Biochemist: The target is glutamyl-tRNA amidotransferase from Lachnospiraceae, with this sequence: MIIVDVNVFILDKFYDFELNEDAKVKEVIEEIVHMVEQKEKTAFTGDIKDMILVDNFRKDILNPDYTLAQQGIDSGWNLSLV

The starting binder is: DSLSSLSKKEAMEFFRRNRRDFKEFIREVLKAKDEKEAKKIMKKFLKKNKPKNEKLIEKFLKKLIKEFLQ

Computed backbone of the complex, before any changes:
């Protein structure tokens, strides 16, 4: 488990998430969306599979088929969900 | 700037409807070398997708540009 800061762009809000670094990014995106929807009592009206997770430190789009750990994401990382 | 819940919903719907072009906007901005280049990318995106509330969408895009360019 790692703790990362995620900017959920459309809501203009930052959240700290405890995430499994061995989960694939596509699964991480689904988890973040689910937690935000429950916390904010709102529904994202898009297709979750089309969302992307951006590494704000390296300025790179994370590959949804690899894990956070495989892509060098660790505690204290800053990400954007777009 | 403080954004209302209705404004956020309007912007979310716009980005959802134009998701392909918005992803391309993100890819291009991440590769931009400076804010001037990023603003040209933003203007191209706005001209192509013509949002009903251009000022609202531009505000979101400028925030994203600042985040990605520091």
């Amino acid at each position: 488990m790692i703790i990362v800061d995620v900017n959920v762009f459309i809501l203009d809000k930052f959240y700290d998430f405890e995430l499994n670094e061995d989960a694939k990014v596509k699964e991480v995106i689904e988890e973040i969306v689910h937690m935000v929807e429950q916390k904010e009592k709102t529904a994202f009206t898009g297709d979750i599979k089309d969302m992307i997770l951006v590494d704000n430190f390296r300025k790179d789009i994370l590959n949804p088929d690899y894990t956070l750990a495989q892509q060098g994401i660790d505690s204290g990382w800053n990400l954007s969900l777009v | 700037d403080s954004l209302s819940s209705l404004s956020k919903k309007e912007a979310m719907e716009f980005f959802r409807r134009n998701r392909r072009d918005f992803k391309e906007f993100i890819r291009e901005v991440l590769k931009a070398k400076d804010e001037k280049e990023a603003k040209k990318i933003m203007k191209k995106f706005l001209k192509k997708n013509k949002p009903k509330n251009e000022k609202l969408i531009e505000k979101f895009l400028k925030k994203l540009i600042k985040e990605f360019l520091q």

Structural biologist: Every structure and effect we discuss is a prediction, and none comes from measurement.

Biochemist: What do R27M and F60W do to the starting binder?

Structural biologist: Together they are predicted to be neutral. Met27 rests against the target's Ile61, which arginine only grazed. Trp60 keeps phenylalanine's contacts with target Phe9 and Ile10 and reaches Asp12, while the binder's Phe15 loses Ile10. The gains and the loss may cancel, and the starting design remains the running best.

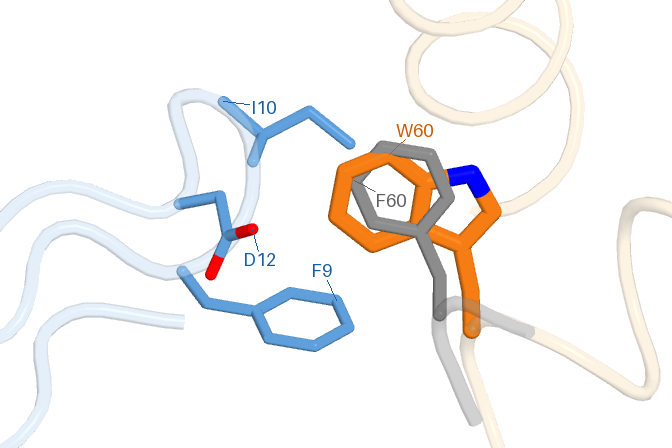
F60W beside target Phe9, Ile10 and Asp12, with the old side chain gray, the new one orange and target residues blue. Each close-up shows one of several predicted models, with close polar atoms joined by dashes; the text follows the consensus of the predictions, so the two can differ.

Biochemist: What about L30V?

Structural biologist: Predicted binding is weaker. Leu30, in the binder's first helix, lies across target Val54, Lys59 and Ile61, whereas valine touches only Lys59. It seems too short to reach the two hydrophobic side chains, so leucine stays.

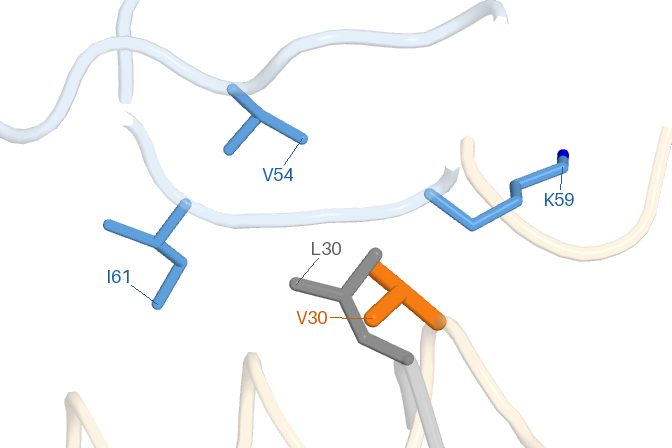
L30V with target Val54, Lys59 and Ile61.

Biochemist: How does the mutant with A11V and E67I fare?

Structural biologist: Computed binding goes up sharply. Val11 settles against target Ile10, which alanine scarcely reached. In the binder's third helix, Glu67 hydrogen-bonded to target Asn7, Asn56 and Ser80; isoleucine gives up those bonds and fits against Asn7, Phe14 and Asn56. Burying nonpolar surface may pay better than stripping water from a carboxylate, though neither edit can be credited alone. Both enter the running best.

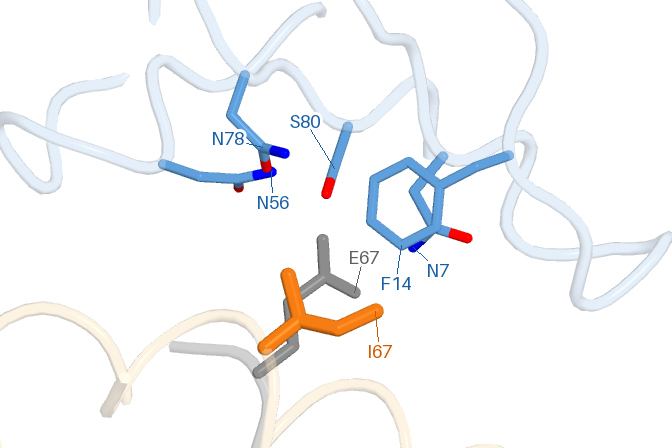
E67I among target Asn7, Phe14, Asn56, Asn78 and Ser80.

Biochemist: And F15Y with L30M, on that background?

Structural biologist: They are predicted to destabilize the complex greatly. Tyr15 meets target Phe9 as phenylalanine did, but Met30 leaves target Val54 and Ile61 to lie along Lys59 and Asp60. The binder's Ile26 also loses target Ile52. Poorer coverage of that hydrophobic patch is a plausible cause, although the new hydroxyl could contribute.

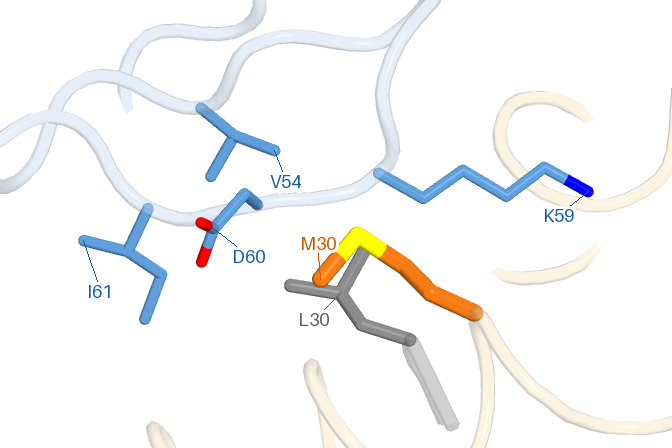
L30M near target Val54, Lys59, Asp60 and Ile61.

Biochemist: What happens with F15K and R19K?

Structural biologist: The predicted effect is negative. Lys15 gives up the aromatic contact with target Phe9 and only brushes Val82. The binder's Arg19 hydrogen-bonded to the backbone of target Asp50 and Val82; lysine forms a salt bridge with Asp50 instead, and the binder shifts position. Keeping the charge at 19 apparently cannot make up for the combined losses.

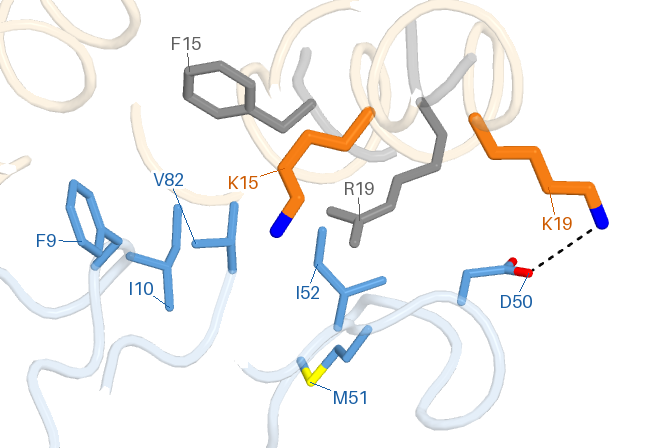
R19K and F15K with target Phe9, Ile10, Asp50, Met51, Ile52 and Val82.

Biochemist: What about R19A and L69R?

Structural biologist: Computed binding goes down steeply. Ala19 still touches target Asp50, but a methyl group cannot supply arginine's hydrogen bonds. Binder position 69 goes from skimming target Lys59 to having no stable contact. Since it was hardly involved, losing Arg19 is the likelier cause, though this pair cannot prove it.

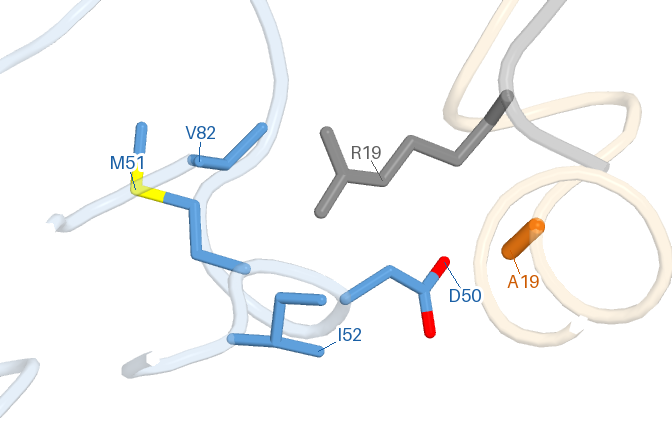
R19A beside target Asp50, Met51, Ile52 and Val82.

Biochemist: How do L30Y and K63N turn out?

Structural biologist: This mutant is predicted to be strongly deleterious. Tyr30 keeps target Val54 and Lys59 and hydrogen-bonds to Asn56, but loses Ile61. Asn63 replaces lysine's salt bridge to target Asp12 with a hydrogen bond. The new polar contacts appear to be a poor exchange for hydrophobic packing and a charge pair.

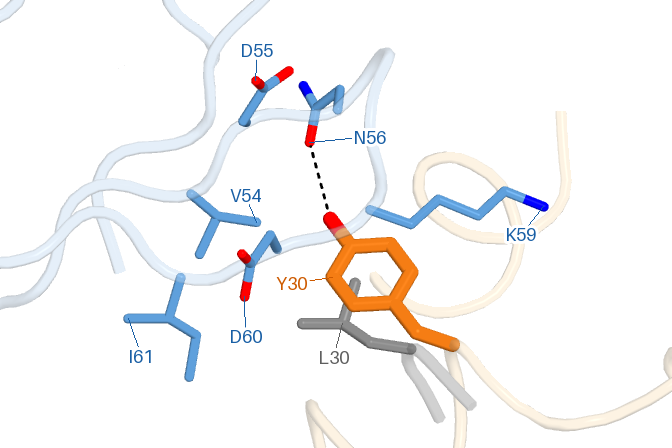
L30Y among target Val54, Asn56, Lys59 and Ile61.

Biochemist: And L30F with F68N?

Structural biologist: Predicted binding is much weaker. Phe30 holds target Val54 and Lys59 but trades Ile61 for Asp60. Asn68 loses the ring that covered target Val54, while its backbone hydrogen-bonds to Lys59. The binder shifts, and its Phe15 parts from target Phe9. Extra bulk at 30, lost hydrophobic surface at 68, or both may be responsible.

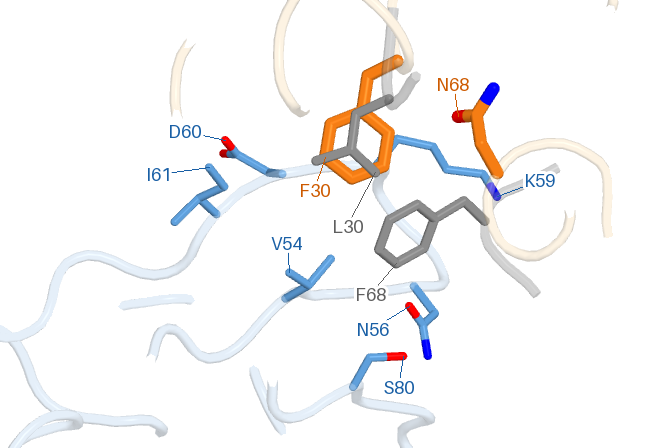
L30F and F68N with target Val54, Asn56, Lys59, Asp60, Ile61 and Ser80.

Biochemist: What do R19S and I26Q do?

Structural biologist: Their predicted effect is strongly negative. The binder cannot be placed reliably, so I cannot describe new contacts. Previously, its Arg19 bonded to the target backbone and its Ile26 sat against target Ile52 and Val82. Serine is probably too short for the first job, and glutamine too polar for the second.

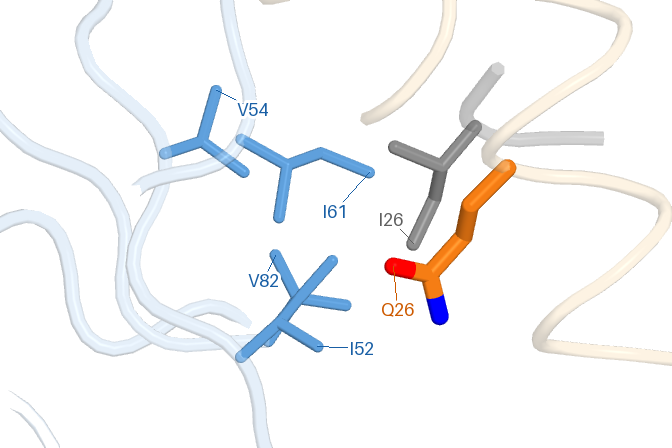
I26Q with target Ile52, Val54, Ile61 and Val82.

Biochemist: What if L30V is combined with L64M?

Structural biologist: Computed binding falls a long way. Val30 again misses target Val54 and Ile61, and Met64 keeps target Phe9 but lets go of Val82. The binder's Phe15 and Phe22 also come off Phe9. L30V was unfavorable alone in the starting design, so it probably explains part of this.

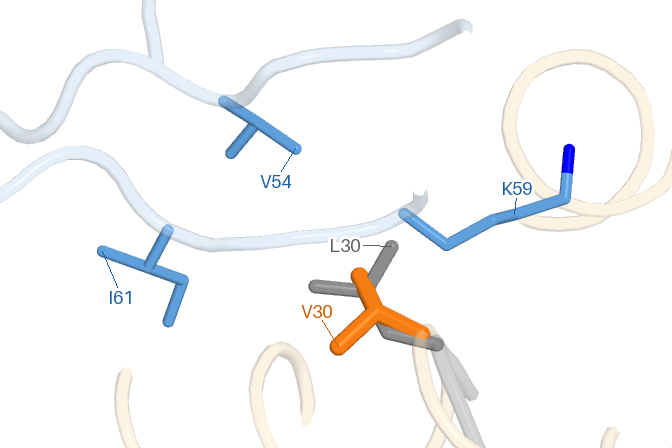
L30V beside target Val54, Lys59 and Ile61.

Biochemist: How about F22Y and L64P?

Structural biologist: The pair is predicted to destabilize the complex severely. Tyr22 contacts target Val82 in place of Phe9, while Pro64 retains Phe9 and loses Val82. The binder's Val11 and Phe15 lose target Ile10 and Phe9, respectively. Proline lacks the backbone NH that a helix needs and may distort the third helix, though its effect is not separated from tyrosine's.

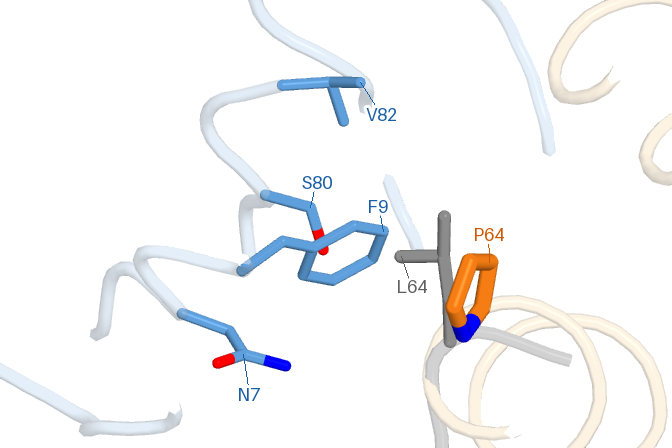
L64P near target Asn7, Phe9, Ser80 and Val82.

Biochemist: And F60Y with F68S?

Structural biologist: Predicted binding is far weaker. Tyr60 preserves the contacts with target Phe9 and Ile10. Ser68 gains a backbone hydrogen bond to target Lys59 but abandons Val54, and the binder's Ile67 loses target Phe14. Both mutants with a small polar residue at 68 fare badly, suggesting that the ring matters, although each carries another edit.

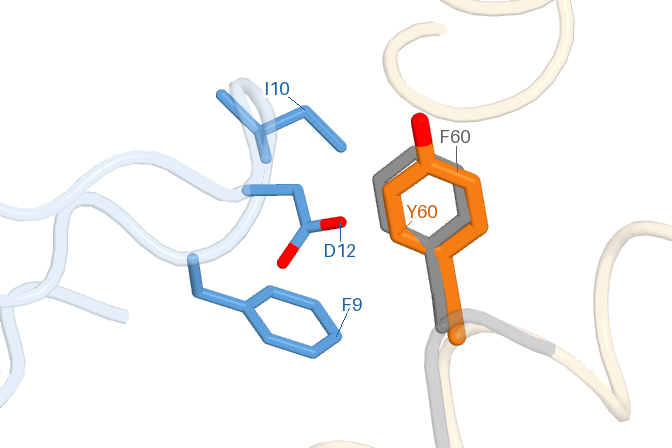
F60Y with target Phe9, Ile10 and Asp12.

Biochemist: What does F60L do?

Structural biologist: It is predicted to stabilize the complex. Leu60 stays against target Phe9 and exchanges Ile10 for Asp12, while the binder's Phe15 regains Ile10. A slimmer side chain may let its neighbors settle better around this target helix. F60L joins A11V and E67I in the running best.

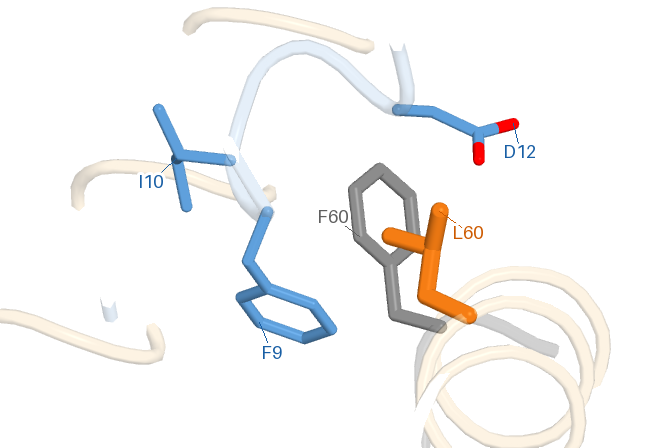
F60L with target Phe9, Ile10 and Asp12.

Biochemist: What about V11W?

Structural biologist: Computed binding goes down. Tryptophan touches target Ile10 just as valine does, but the binder's Met12 loses target Thr45 and its Phe15 loses Ile10. The large ring seems to disturb its neighbors without finding a new partner, so valine stays.

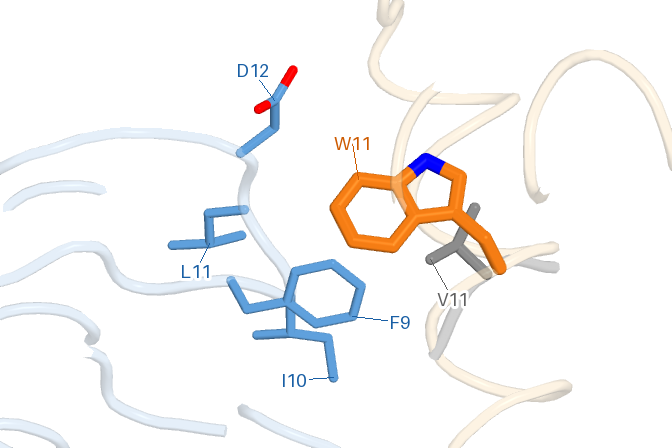
V11W beside target Phe9, Ile10, Leu11 and Asp12.

Biochemist: And K63R?

Structural biologist: Predicted binding is essentially unchanged. Arginine lies against target Asp12 and forms a salt bridge, as lysine does. Either positive side chain appears to serve, and the running best keeps Lys63.

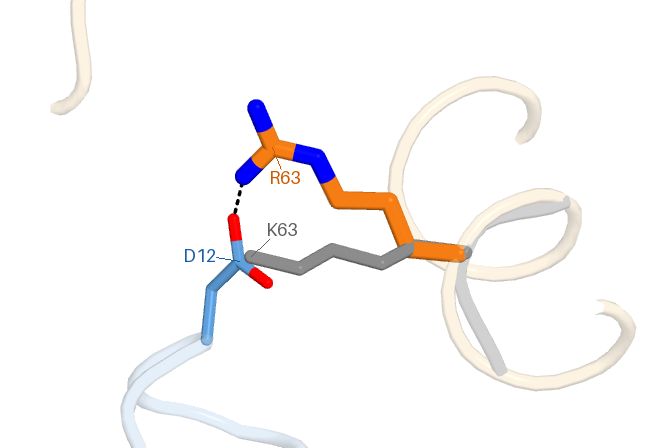
K63R next to target Asp12.

Biochemist: What if L60K accompanies K63R?

Structural biologist: That mutant is also predicted to be neutral. Lys60 keeps leucine's partners, adds target Ile10, hydrogen-bonds to the backbone of Phe9 and Ile10, and pairs with Asp12's charge. Arg63 adds hydrogen bonds to target Asn7 and the Asp12 backbone. However, the binder's Phe15 and Phe22 lose target Ile10 and Val82, respectively. Those losses and the cost of burying charge may offset the new bonds, and neither edit is kept.

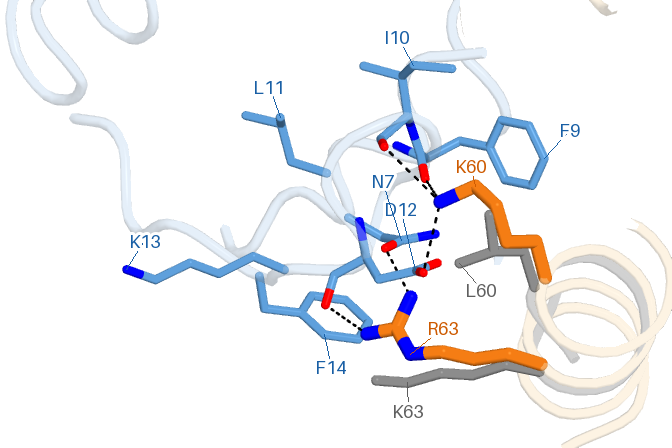
L60K and K63R among target Asn7, Phe9, Ile10 and Asp12.

Biochemist: How does L61W fare?

Structural biologist: It is predicted to be highly deleterious. Trp61 presses against target Phe9, which leucine hardly reached, and the binder's Phe15 loses target Ile10. That loss also occurs in neutral mutants, so the contacts do not explain so large a drop.

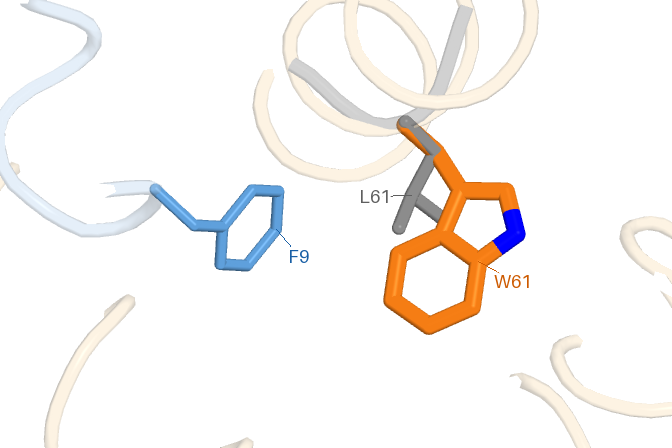
L61W beside target Phe9.

Biochemist: What about R16S with L30E?

Structural biologist: The predicted effect is large and negative. Arg16 lay against target Gly46; serine hydrogen-bonds to that residue's backbone and touches Thr45. Glu30 stays on target Ile61 and bonds to its backbone, but loses Val54 and Lys59. A carboxylate probably suits this largely hydrophobic patch poorly, although the edit at 16 may share the blame.

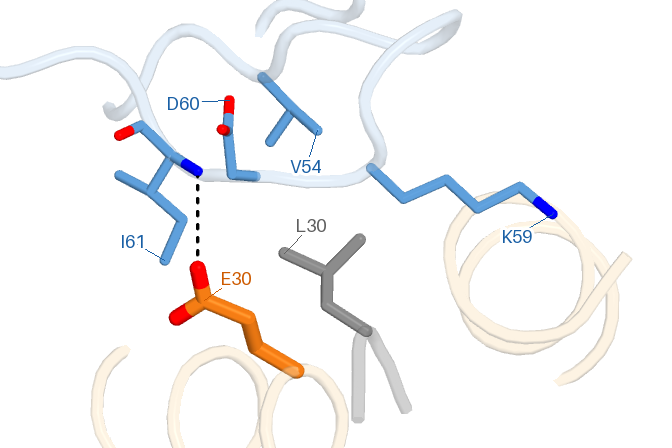
L30E near target Val54, Lys59, Asp60 and Ile61.

Biochemist: Which design is best overall?

Structural biologist: The one carrying A11V, F60L and E67I, whose predicted binding is much stronger than the starting binder's and whose interface is modelled with confidence. Its sequence is: DSLSSLSKKEVMEFFRRNRRDFKEFIREVLKAKDEKEAKKIMKKFLKKNKPKNEKLIEKLLKKLIKIFLQ

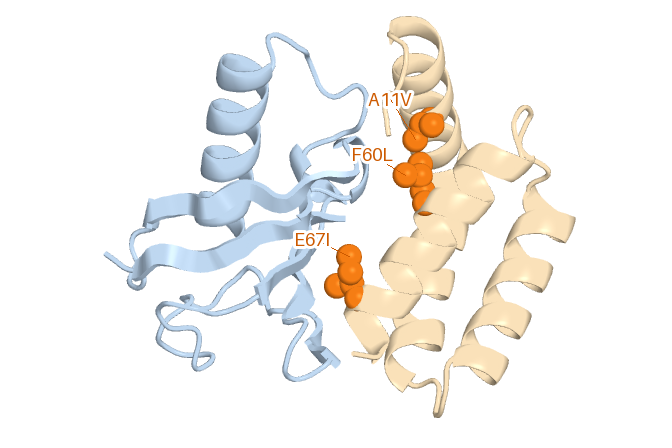
The whole final complex, with the target pale blue, the binder pale orange and side chains that differ from the start as orange spheres.

Biochemist: So what does this target want from a binder?

Structural biologist: The predictions favor closely fitted hydrophobic side chains over two areas. The target's Phe9 and Ile10 are covered by binder Val11, Met12, Phe15, Phe22, Leu60 and Leu64, with leucine preferred to phenylalanine at 60. The target's strand residues Ile52, Val54, Ile61 and Val82 are covered chiefly by binder Ile26, Leu30 and Phe68. Every mutant replacing Leu30 has weaker predicted binding, though only valine appears alone. Binder Ile67, reaching target Phe14, is favored in combination with Val11.

Around that core, the predictions favor positive side chains: binder Arg19 bonding to the backbone of target Asp50 and Val82, and lysine or arginine at 63 pairing with target Asp12. The binder's Lys23 also pairs with Asp50, though no edit tests it.

They argue against tryptophan at binder positions 11 and 61 and, less directly because the edits come in pairs, against proline at 64, short side chains at 19, and polar replacements at 15, 26, 30 and 68. Extra hydrogen bonds bring no predicted gain in the mutants that give up hydrophobic packing to make them.